The starting design is a 119-residue nanobody that sits against a loop-rich surface of an L,D-transpeptidase catalytic domain-containing protein from Bacillales.

Target sequence: MRRSLLVGLLLAVLVGTPFRTGAETKPLVIVNKAINKLALVRDGRIEAVYPVATGVNAELTPEGLFTVTVKAENPYYRKKGIPGGAPNNPLGTRWIGFNARGTDGRIYGVHGTNNPASIGSYVSQGCVRMHNRDVEHLYERVPIGARVLILRSHEPFSAIAKRYGAVR

Starting nanobody: EVQLVESGGGLVQPGGSLTLSCAASGFTFSSSLMAWYRQAPGKKRELVAGINPSGKLYYMDSVKGRFTISRDNAKNSVYLQMNSLRAEDTAVYYCAASFGDGDPNGRYWGQGTLVTVSS

Modelled complex:
């Protein structure tokens, strides 16, 4: 091919597909238990930071890198049989479940609350609690397959996100 | 395939009564939480009443004492007896089924039945 001489620099005629953003990197959710904050990292930047409640240790709120596997609006609280949308439902308005400890996203999650005064405290029995408005915002931006990183760190979110390839 | 079919809606005067029914199929009815939700024009859908697999009842304060939820596991049916109806009870009423944490609530909705409370 007369144009093939630039294959190495211009990508050959069969160079394949132009770079598409249709398979963009999924968002990263970072929960830093050291400061009880959650950062949404999307489109190469820290888009939002929210206050949260977590458990005091890894046995309560597992640390690691997980994947979002389940999402639900107005989740049912099965433990006490409380319907979705009830004012006393401790899961609040949204559930974003992840696969910690080999689970399927129905045990561990990021969710709302019926007790907003608890936000910022180490009182969770294993999940990450958010204000209902905050988890609703997060829910719209975090798809199935997104990464959830839970850790305890003195680093700022920008350094953490860079280490995980989510910002430049 | 999960199906929920509501019936029993209609026009009623204030102070009147209606009974809503929901026939369920395609899942293990006796192990589910069954609930009624309602949506008035321009409002978000809201919980009205729920009944869990063990028979524990839940009511929103706005309907407590006026509405009664019940279930018949032999007929795979849930009911809402609505008494002392008020204009603010006007809405489309939806039957819903839930199986566990993280299951999408609205995935198992009926199509709704309209209740209009008007003089």
């Amino acid at each position: 091919m007369r144009r093939s001489l630039l294959v190495g620099l211009l990508l050959a005629v069969l160079v394949g597909t132009p770079f598409r953003t249709g398979a963009e990197t999924k968002p990263l959710v970072i929960v830093n238990k050291a400061i009880n904050k959650l950062a949404l990292v999307r489109d190469g930047r820290i888009e939002a930071v929210y206050p949260v409640a977590t458990g005091v240790n890894a046995e309560l709120t597992p640390e690691g890198l997980f994947t979002v596997t389940v999402k639900a609006e107005n989740p049912y609280y099965r433990k006490k049989g409380i319907p979705g949308g009830a004012p006393n439902n401790p899961l609040g308005t949204r559930w974003i479940g992840f696969n910690a400890r080999g689970t399927d996203g129905r045990i561990y999650g990021v969710h709302g609350t019926n007790n907003p005064a608890s936000i910022g405290s180490y009182v969770s029995q294993g999940c990450v609690r958010m204000h209902n408005r905050d988890v609703e915002h997060l829910y719209e931006r975090v798809p199935i397959g997104a990464r959830v990183l839970i850790l305890r760190s003195h680093e700022p979110f920008s350094a953490i996100a860079k280490r995980y390839g989510a910002v430049r | 395939e999960v199906q929920l079919v509501e019936s029993g809606g209609g026009l009623v005067q204030p102070g009147g009564s209606l009974t809503l029914s929901c026939a369920a199929s395609g899942f293990t009815f006796s192990s589910s939480l069954m609930a009624w939700y309602r949506q008035a024009p321009g409002k978000k859908r809201e919980l009205v009443a729920g009944i869990n697999p063990s028979g524990k009842l839940y009511y929103m304060d706005s309907v407590k004492g006026r509405f009664t939820i019940s279930r018949d596991n032999a007929k795979n049916s849930v009911y809402l007896q609505m008494n002392s109806l008020r204009a603010e009870d006007t809405a489309v009423y939806y039957c819903a089924a839930s199986f566990g944490d993280g299951d999408p609530n609205g995935r198992y909705w009926g199509q709704g039945t309209l209740v209009t409370v008007s003089s």

All structures and outcomes here come from computational predictions of the interface, not from measurements. Numbering runs sequentially along each chain.

The binder's Leu33, Leu47, Tyr58 and Met60 rest on the target loop spanning Pro83 to Pro87, where binder Tyr37 hydrogen-bonds to the backbone. From CDR3, Ser98 leans on target Tyr76, and Asp103 forms a salt bridge with target Arg106. Each step modifies the best design so far and is compared with it.

## Step 1: Asp103 and Pro104

With methionine in place of Asp103 and valine in place of Pro104, predicted affinity rises. The pose shifts, and position 103 trades its salt bridge for packing against target Trp95 and a backbone hydrogen bond with target Arg106. Val104, like the proline, makes only light contact. A nonpolar side chain plausibly suits the tryptophan, but the mutations share the credit, and both carry forward.

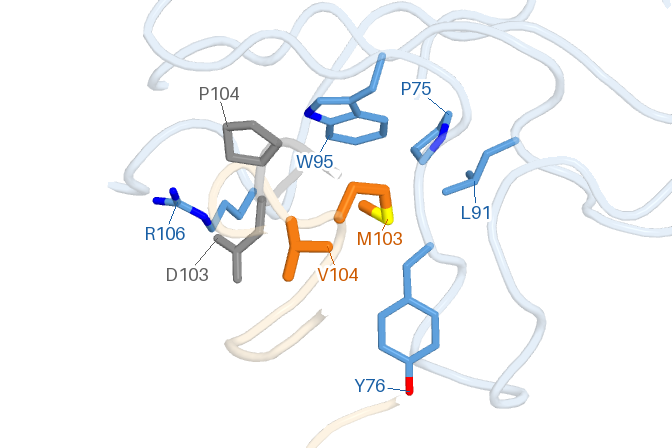
Met103 and Val104 near target Trp95 and Arg106, with the old binder laid onto the new pose; old side chains are gray, new ones orange and target residues blue. These views use one predicted model apiece and draw its polar contacts as dashes; the text follows the consensus of the predictions, so the two can differ.

## Step 2: Asn105

Methionine in place of Asn105 is computed to be unfavorable. This CDR3 asparagine only brushes target Arg106, and the variant cannot be placed reliably, so the contacts offer no explanation. Asn105 stays.

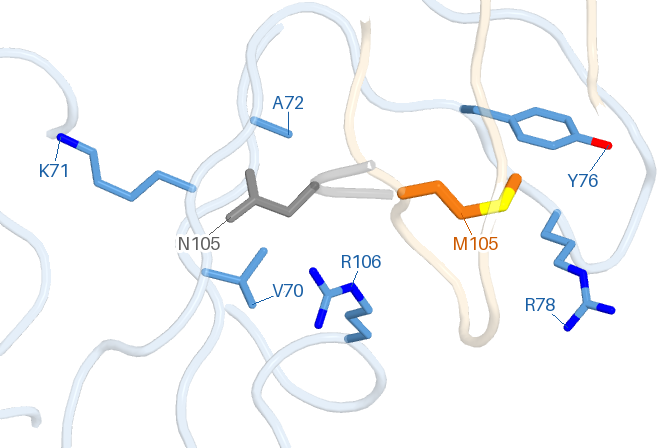
Methionine in place of Asn105, near target Tyr76, Arg78 and Arg106.

## Step 3: Gly50 and Asn52

Glutamate in place of Gly50, with serine in place of Asn52, makes predicted binding much weaker. In CDR2, Gly50 has no consistent target contact and Asn52 just grazes target Gly81. The variant's pose is uncertain, so the cause is unclear, and the pair is dropped.

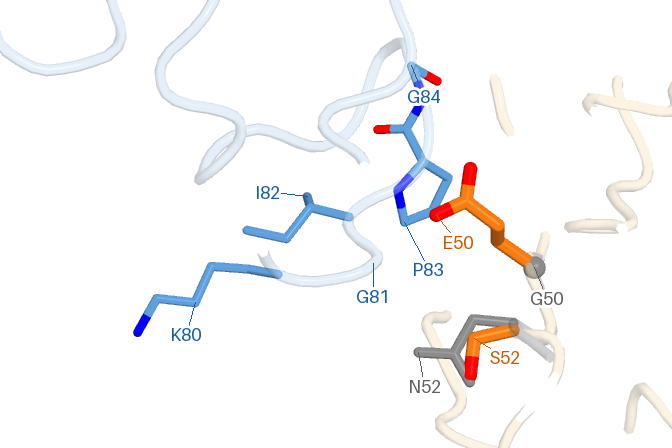
Glu50 and Ser52, with the variant laid onto the earlier pose beside target Lys80 through Gly84.

## Step 4: Asn52 and Gly106

Serine in place of Asn52, now with threonine in place of Gly106, is predicted to be beneficial. Before and after, position 52 skims target Gly81 and binder position 106 skims target Arg106, leaving the gain unexplained. Both mutations carry forward. Since serine is acceptable here, glutamate becomes the likelier problem in step 3, though it is not tested alone.

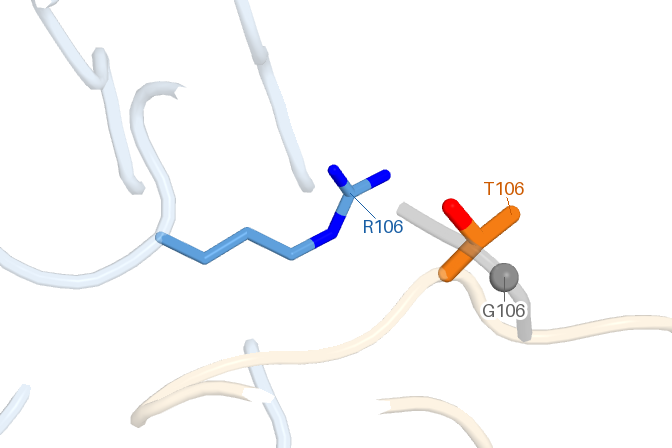
Threonine in place of binder Gly106, beside target Arg106.

## Step 5: Arg107

Isoleucine in place of Arg107 is expected to hurt. This CDR3 arginine hydrogen-bonds to the backbone of target Glu73 and Asn74, which isoleucine hardly reaches. A hydrocarbon side chain cannot donate those bonds, which probably explains the loss. Arg107 stays.

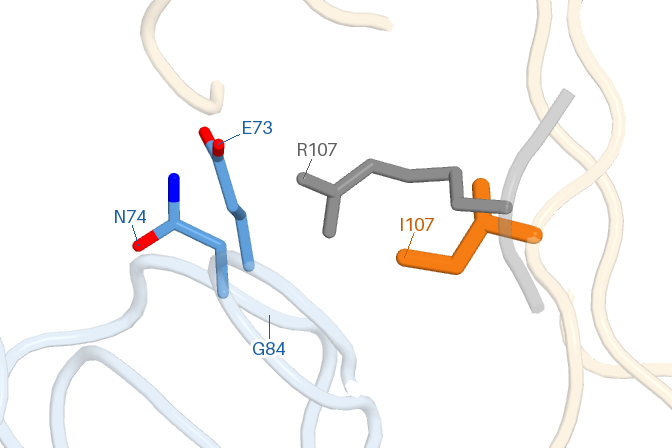
Isoleucine in place of Arg107, with target Glu73, Asn74 and Gly84.

## Step 6: Ser98 and Met103

With tyrosine in place of both Ser98 and Met103, predicted affinity falls. Position 98 lies against target Tyr76 either way. Met103 by now nestles among target Tyr77, Leu91 and Trp95, with backbone bonds to target Arg78 and Arg106. Tyr103 keeps the Arg106 bond but packs against target Ile107 instead. A rigid ring may fit this patch less well than a flexible chain, although either mutation could be responsible. Neither is kept.

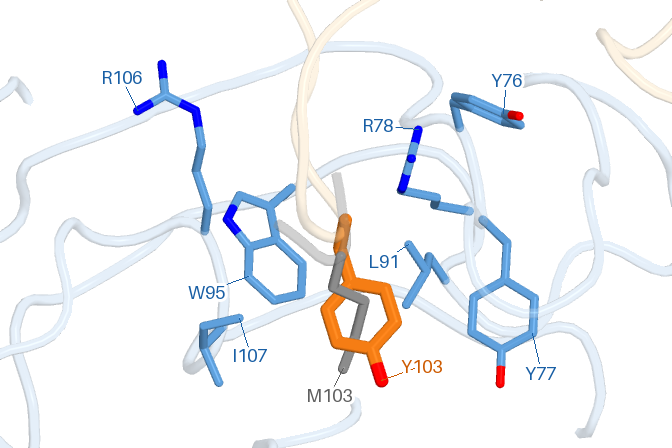
Tyrosine in place of Met103, with target Tyr77, Leu91, Trp95 and Ile107.

## Step 7: Gly100 and Val104

Phenylalanine in place of Gly100, together with proline in place of Val104, is predicted to be strongly deleterious. Phe100 gains packing against target Arg78 and Arg106, but position 104 loses the hold that valine now has on target Pro75 and Trp95. Neighboring Met103 also loses its contacts with target Tyr77, Arg78 and Trp95. The pair seems to distort CDR3 and is discarded.

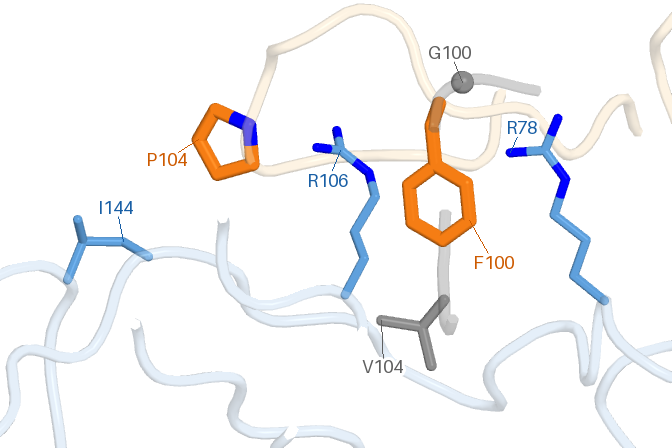
Phe100 and Pro104 with target Arg78, Arg106 and Ile144, the old binder laid onto the new pose.

## Step 8: Tyr58 and Asn105

Given leucine in place of Tyr58 and methionine in place of Asn105, predicted affinity falls sharply. Tyr58 in CDR2 covers target Gly81, Ile82 and Pro83, while Asn105 makes only glancing contacts. No dependable pose emerges for the variant. Methionine alone costs less in step 2, on an earlier background, so losing the broad aromatic ring may add to the damage. Neither mutation is kept.

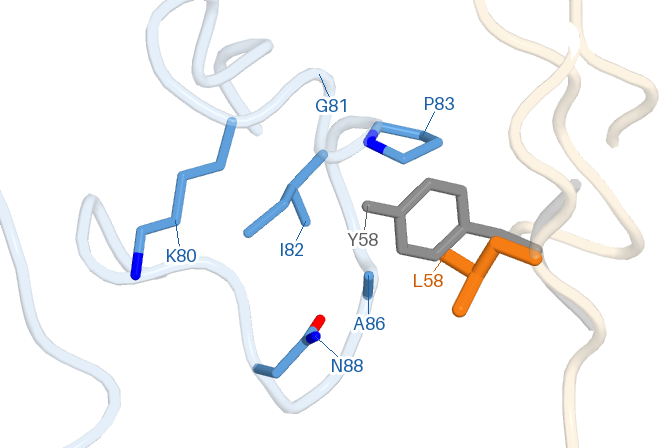
Leucine in place of Tyr58, near target Gly81, Ile82 and Pro83.

## Step 9: Lys56

Tryptophan in place of Lys56 is computed to be highly unfavorable. This CDR2 lysine has only marginal contact with target Lys80, and the variant's placement is uncertain. A bulky ring may be hard to accommodate, but the contacts do not show why. Lys56 stays.

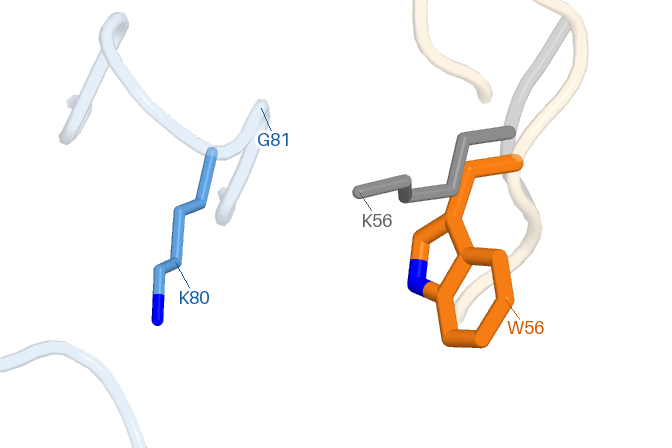
Tryptophan in place of Lys56, beside target Lys80 and Gly81.

## Step 10: Met103

Aspartate in place of Met103 makes predicted binding weaker. The packing against target Tyr77, Leu91 and Trp95 disappears along with the residue's backbone bonds, and aspartate merely grazes target Arg106 without restoring the starting salt bridge. This isolates position 103 and suggests that covering the hydrophobic patch is worth more than offering a complementary charge. Met103 stays.

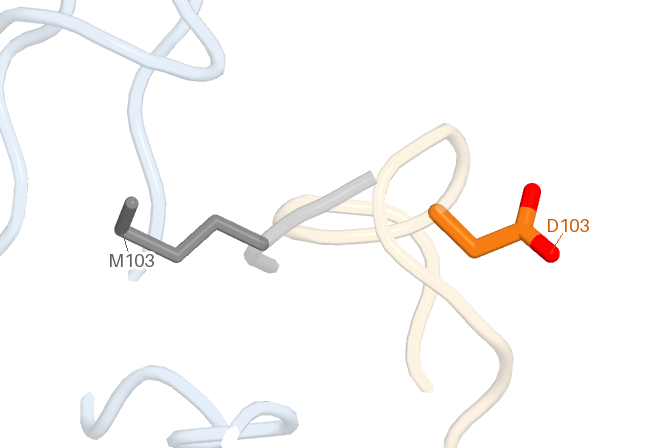
Aspartate in place of Met103, with the old binder laid onto the new pose.

## Step 11: Asn105

With glycine in place of Asn105, predicted affinity rises substantially. Asparagine lightly touches target Tyr76 and Arg78, and glycine lightly touches target Tyr76 and Arg106, so direct contacts do not explain the gain. Glycine's small size or backbone freedom may let its neighbors settle, which would also fit the loss with methionine. Gly105 carries forward.

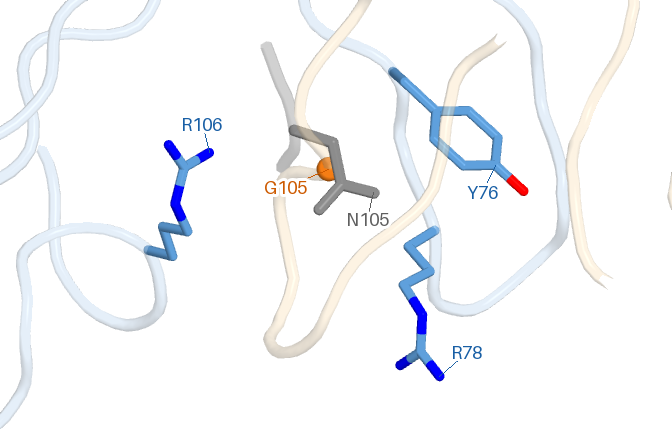
Glycine in place of Asn105, near target Tyr76, Arg78 and Arg106.

## Step 12: Leu33 and Tyr58

Isoleucine in place of Leu33, plus arginine in place of Tyr58, is expected to hurt badly. Leu33 in CDR1 bridges target Tyr76 and Pro83, and binder Tyr58 meets the same proline. The variant has no trustworthy pose. Altered branching could spoil the fit, as could a positive charge near a lysine-bearing target loop, but the effects cannot be separated. Both mutations are dropped.

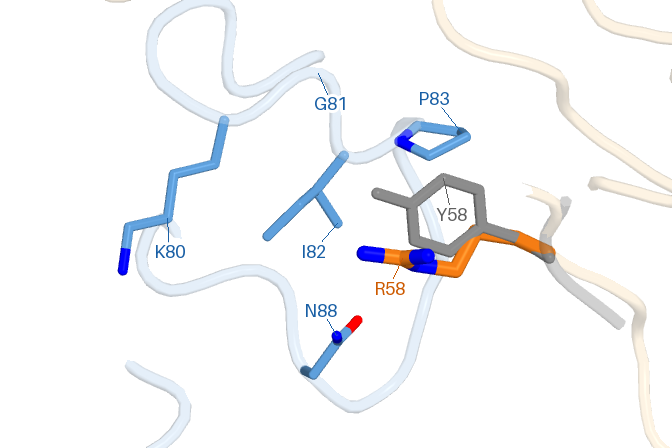
Arginine in place of Tyr58, near target Lys80 through Pro83.

## Step 13: Ser52 and Gly100

Glycine in place of Ser52 and serine in place of Gly100 leave predicted binding far weaker. Position 52 loses its faint contact with target Gly81, while position 100 keeps a backbone hydrogen bond to target Arg78. Other CDR3 residues even gain contacts, so the interface gives no clear reason for the loss. The best design so far is unchanged.

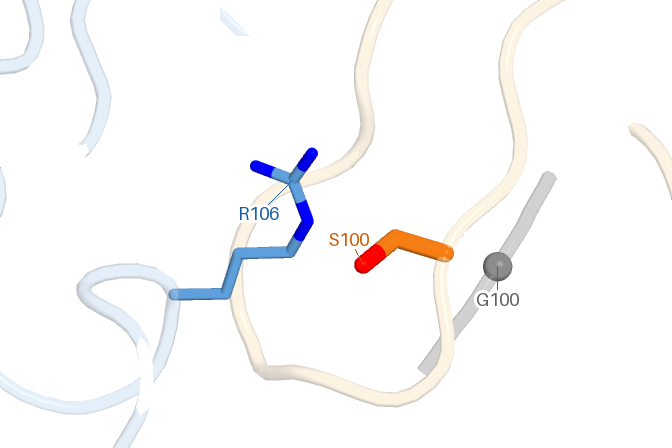
Serine in place of Gly100, with target Arg106.

## Step 14: Val104

Asparagine in place of Val104 is predicted to be severely deleterious. It keeps valine's contacts with target Pro75, Trp95 and Arg106, and adds hydrogen bonds to target Tyr76 and Arg106, while binder Met60 comes away from target Pro87. Stripping water from an amide beside nonpolar rings may cost more than the new bonds repay. Val104 stays.

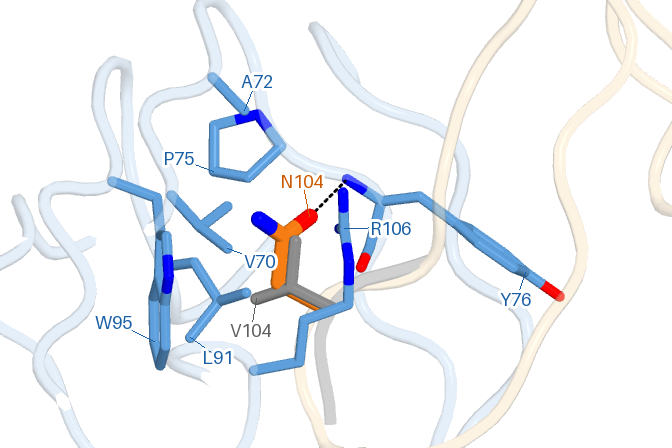
Asparagine in place of Val104, among target Pro75, Tyr76, Trp95 and Arg106.

## Step 15: Asp101

Glutamate in place of Asp101 is predicted to be neutral. Either acid makes only slight contact with target Arg78 and Arg106, so the extra length seems to matter little, even though binder Val104 gains packing against that Arg106. Asp101 stays.

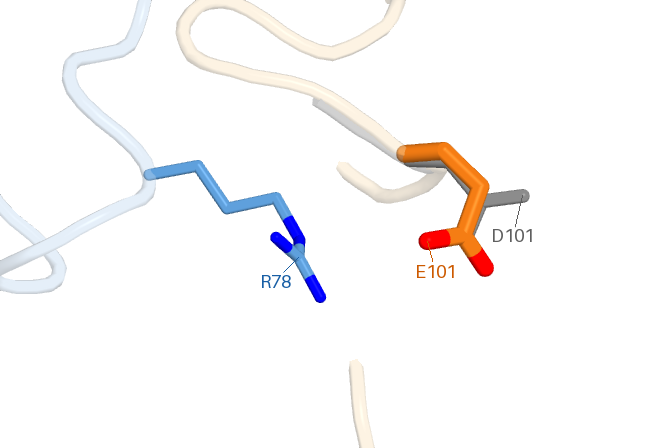
Glutamate in place of Asp101, beside target Arg78.

## The overall picture

The best design is the one from step 11, with Ser52, Met103, Val104, Gly105 and Thr106. Its predicted binding is much stronger than the starting design's, and its interface is modelled with confidence.

Final sequence: EVQLVESGGGLVQPGGSLTLSCAASGFTFSSSLMAWYRQAPGKKRELVAGISPSGKLYYMDSVKGRFTISRDNAKNSVYLQMNSLRAEDTAVYYCAASFGDGMVGTRYWGQGTLVTVSS

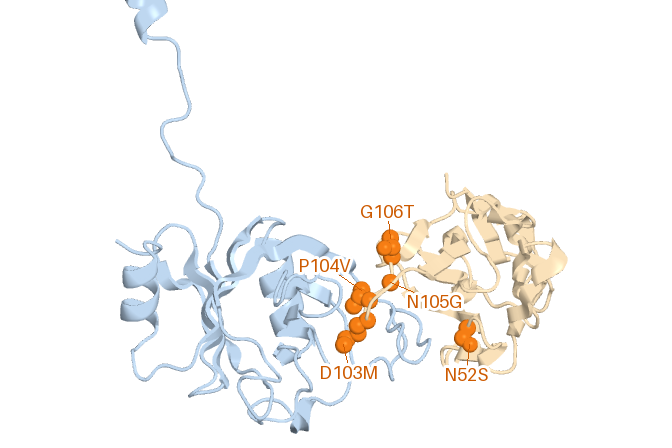
The whole final complex, with the target pale blue, the binder pale orange and side chains that differ from the start as orange spheres.

The predictions favor a CDR3 that brings nonpolar side chains to the patch around target Trp95. Flexible Met103 also reaches target Tyr77, Leu91 and Cys127, and compact Val104 covers target Pro75. Around them, the binder's backbone hydrogen-bonds to target Arg78 and Arg106, and glycine is preferred at 105. Binder Thr106 bonds to target Arg106, and binder Arg107 supplies a long donor for the backbone of target Glu73 and Asn74.

On the target's Gly81 to Pro87 loop, the favored design keeps the aliphatic and aromatic surface of Leu33, Tyr37, Leu47, Tyr58 and Met60. The predictions argue against aspartate at binder position 103, asparagine at 104, methionine at 105, isoleucine at 107 and tryptophan at 56. Replacing binder Gly50, Tyr58 or Gly100 also looks risky, though that evidence comes only from paired mutations.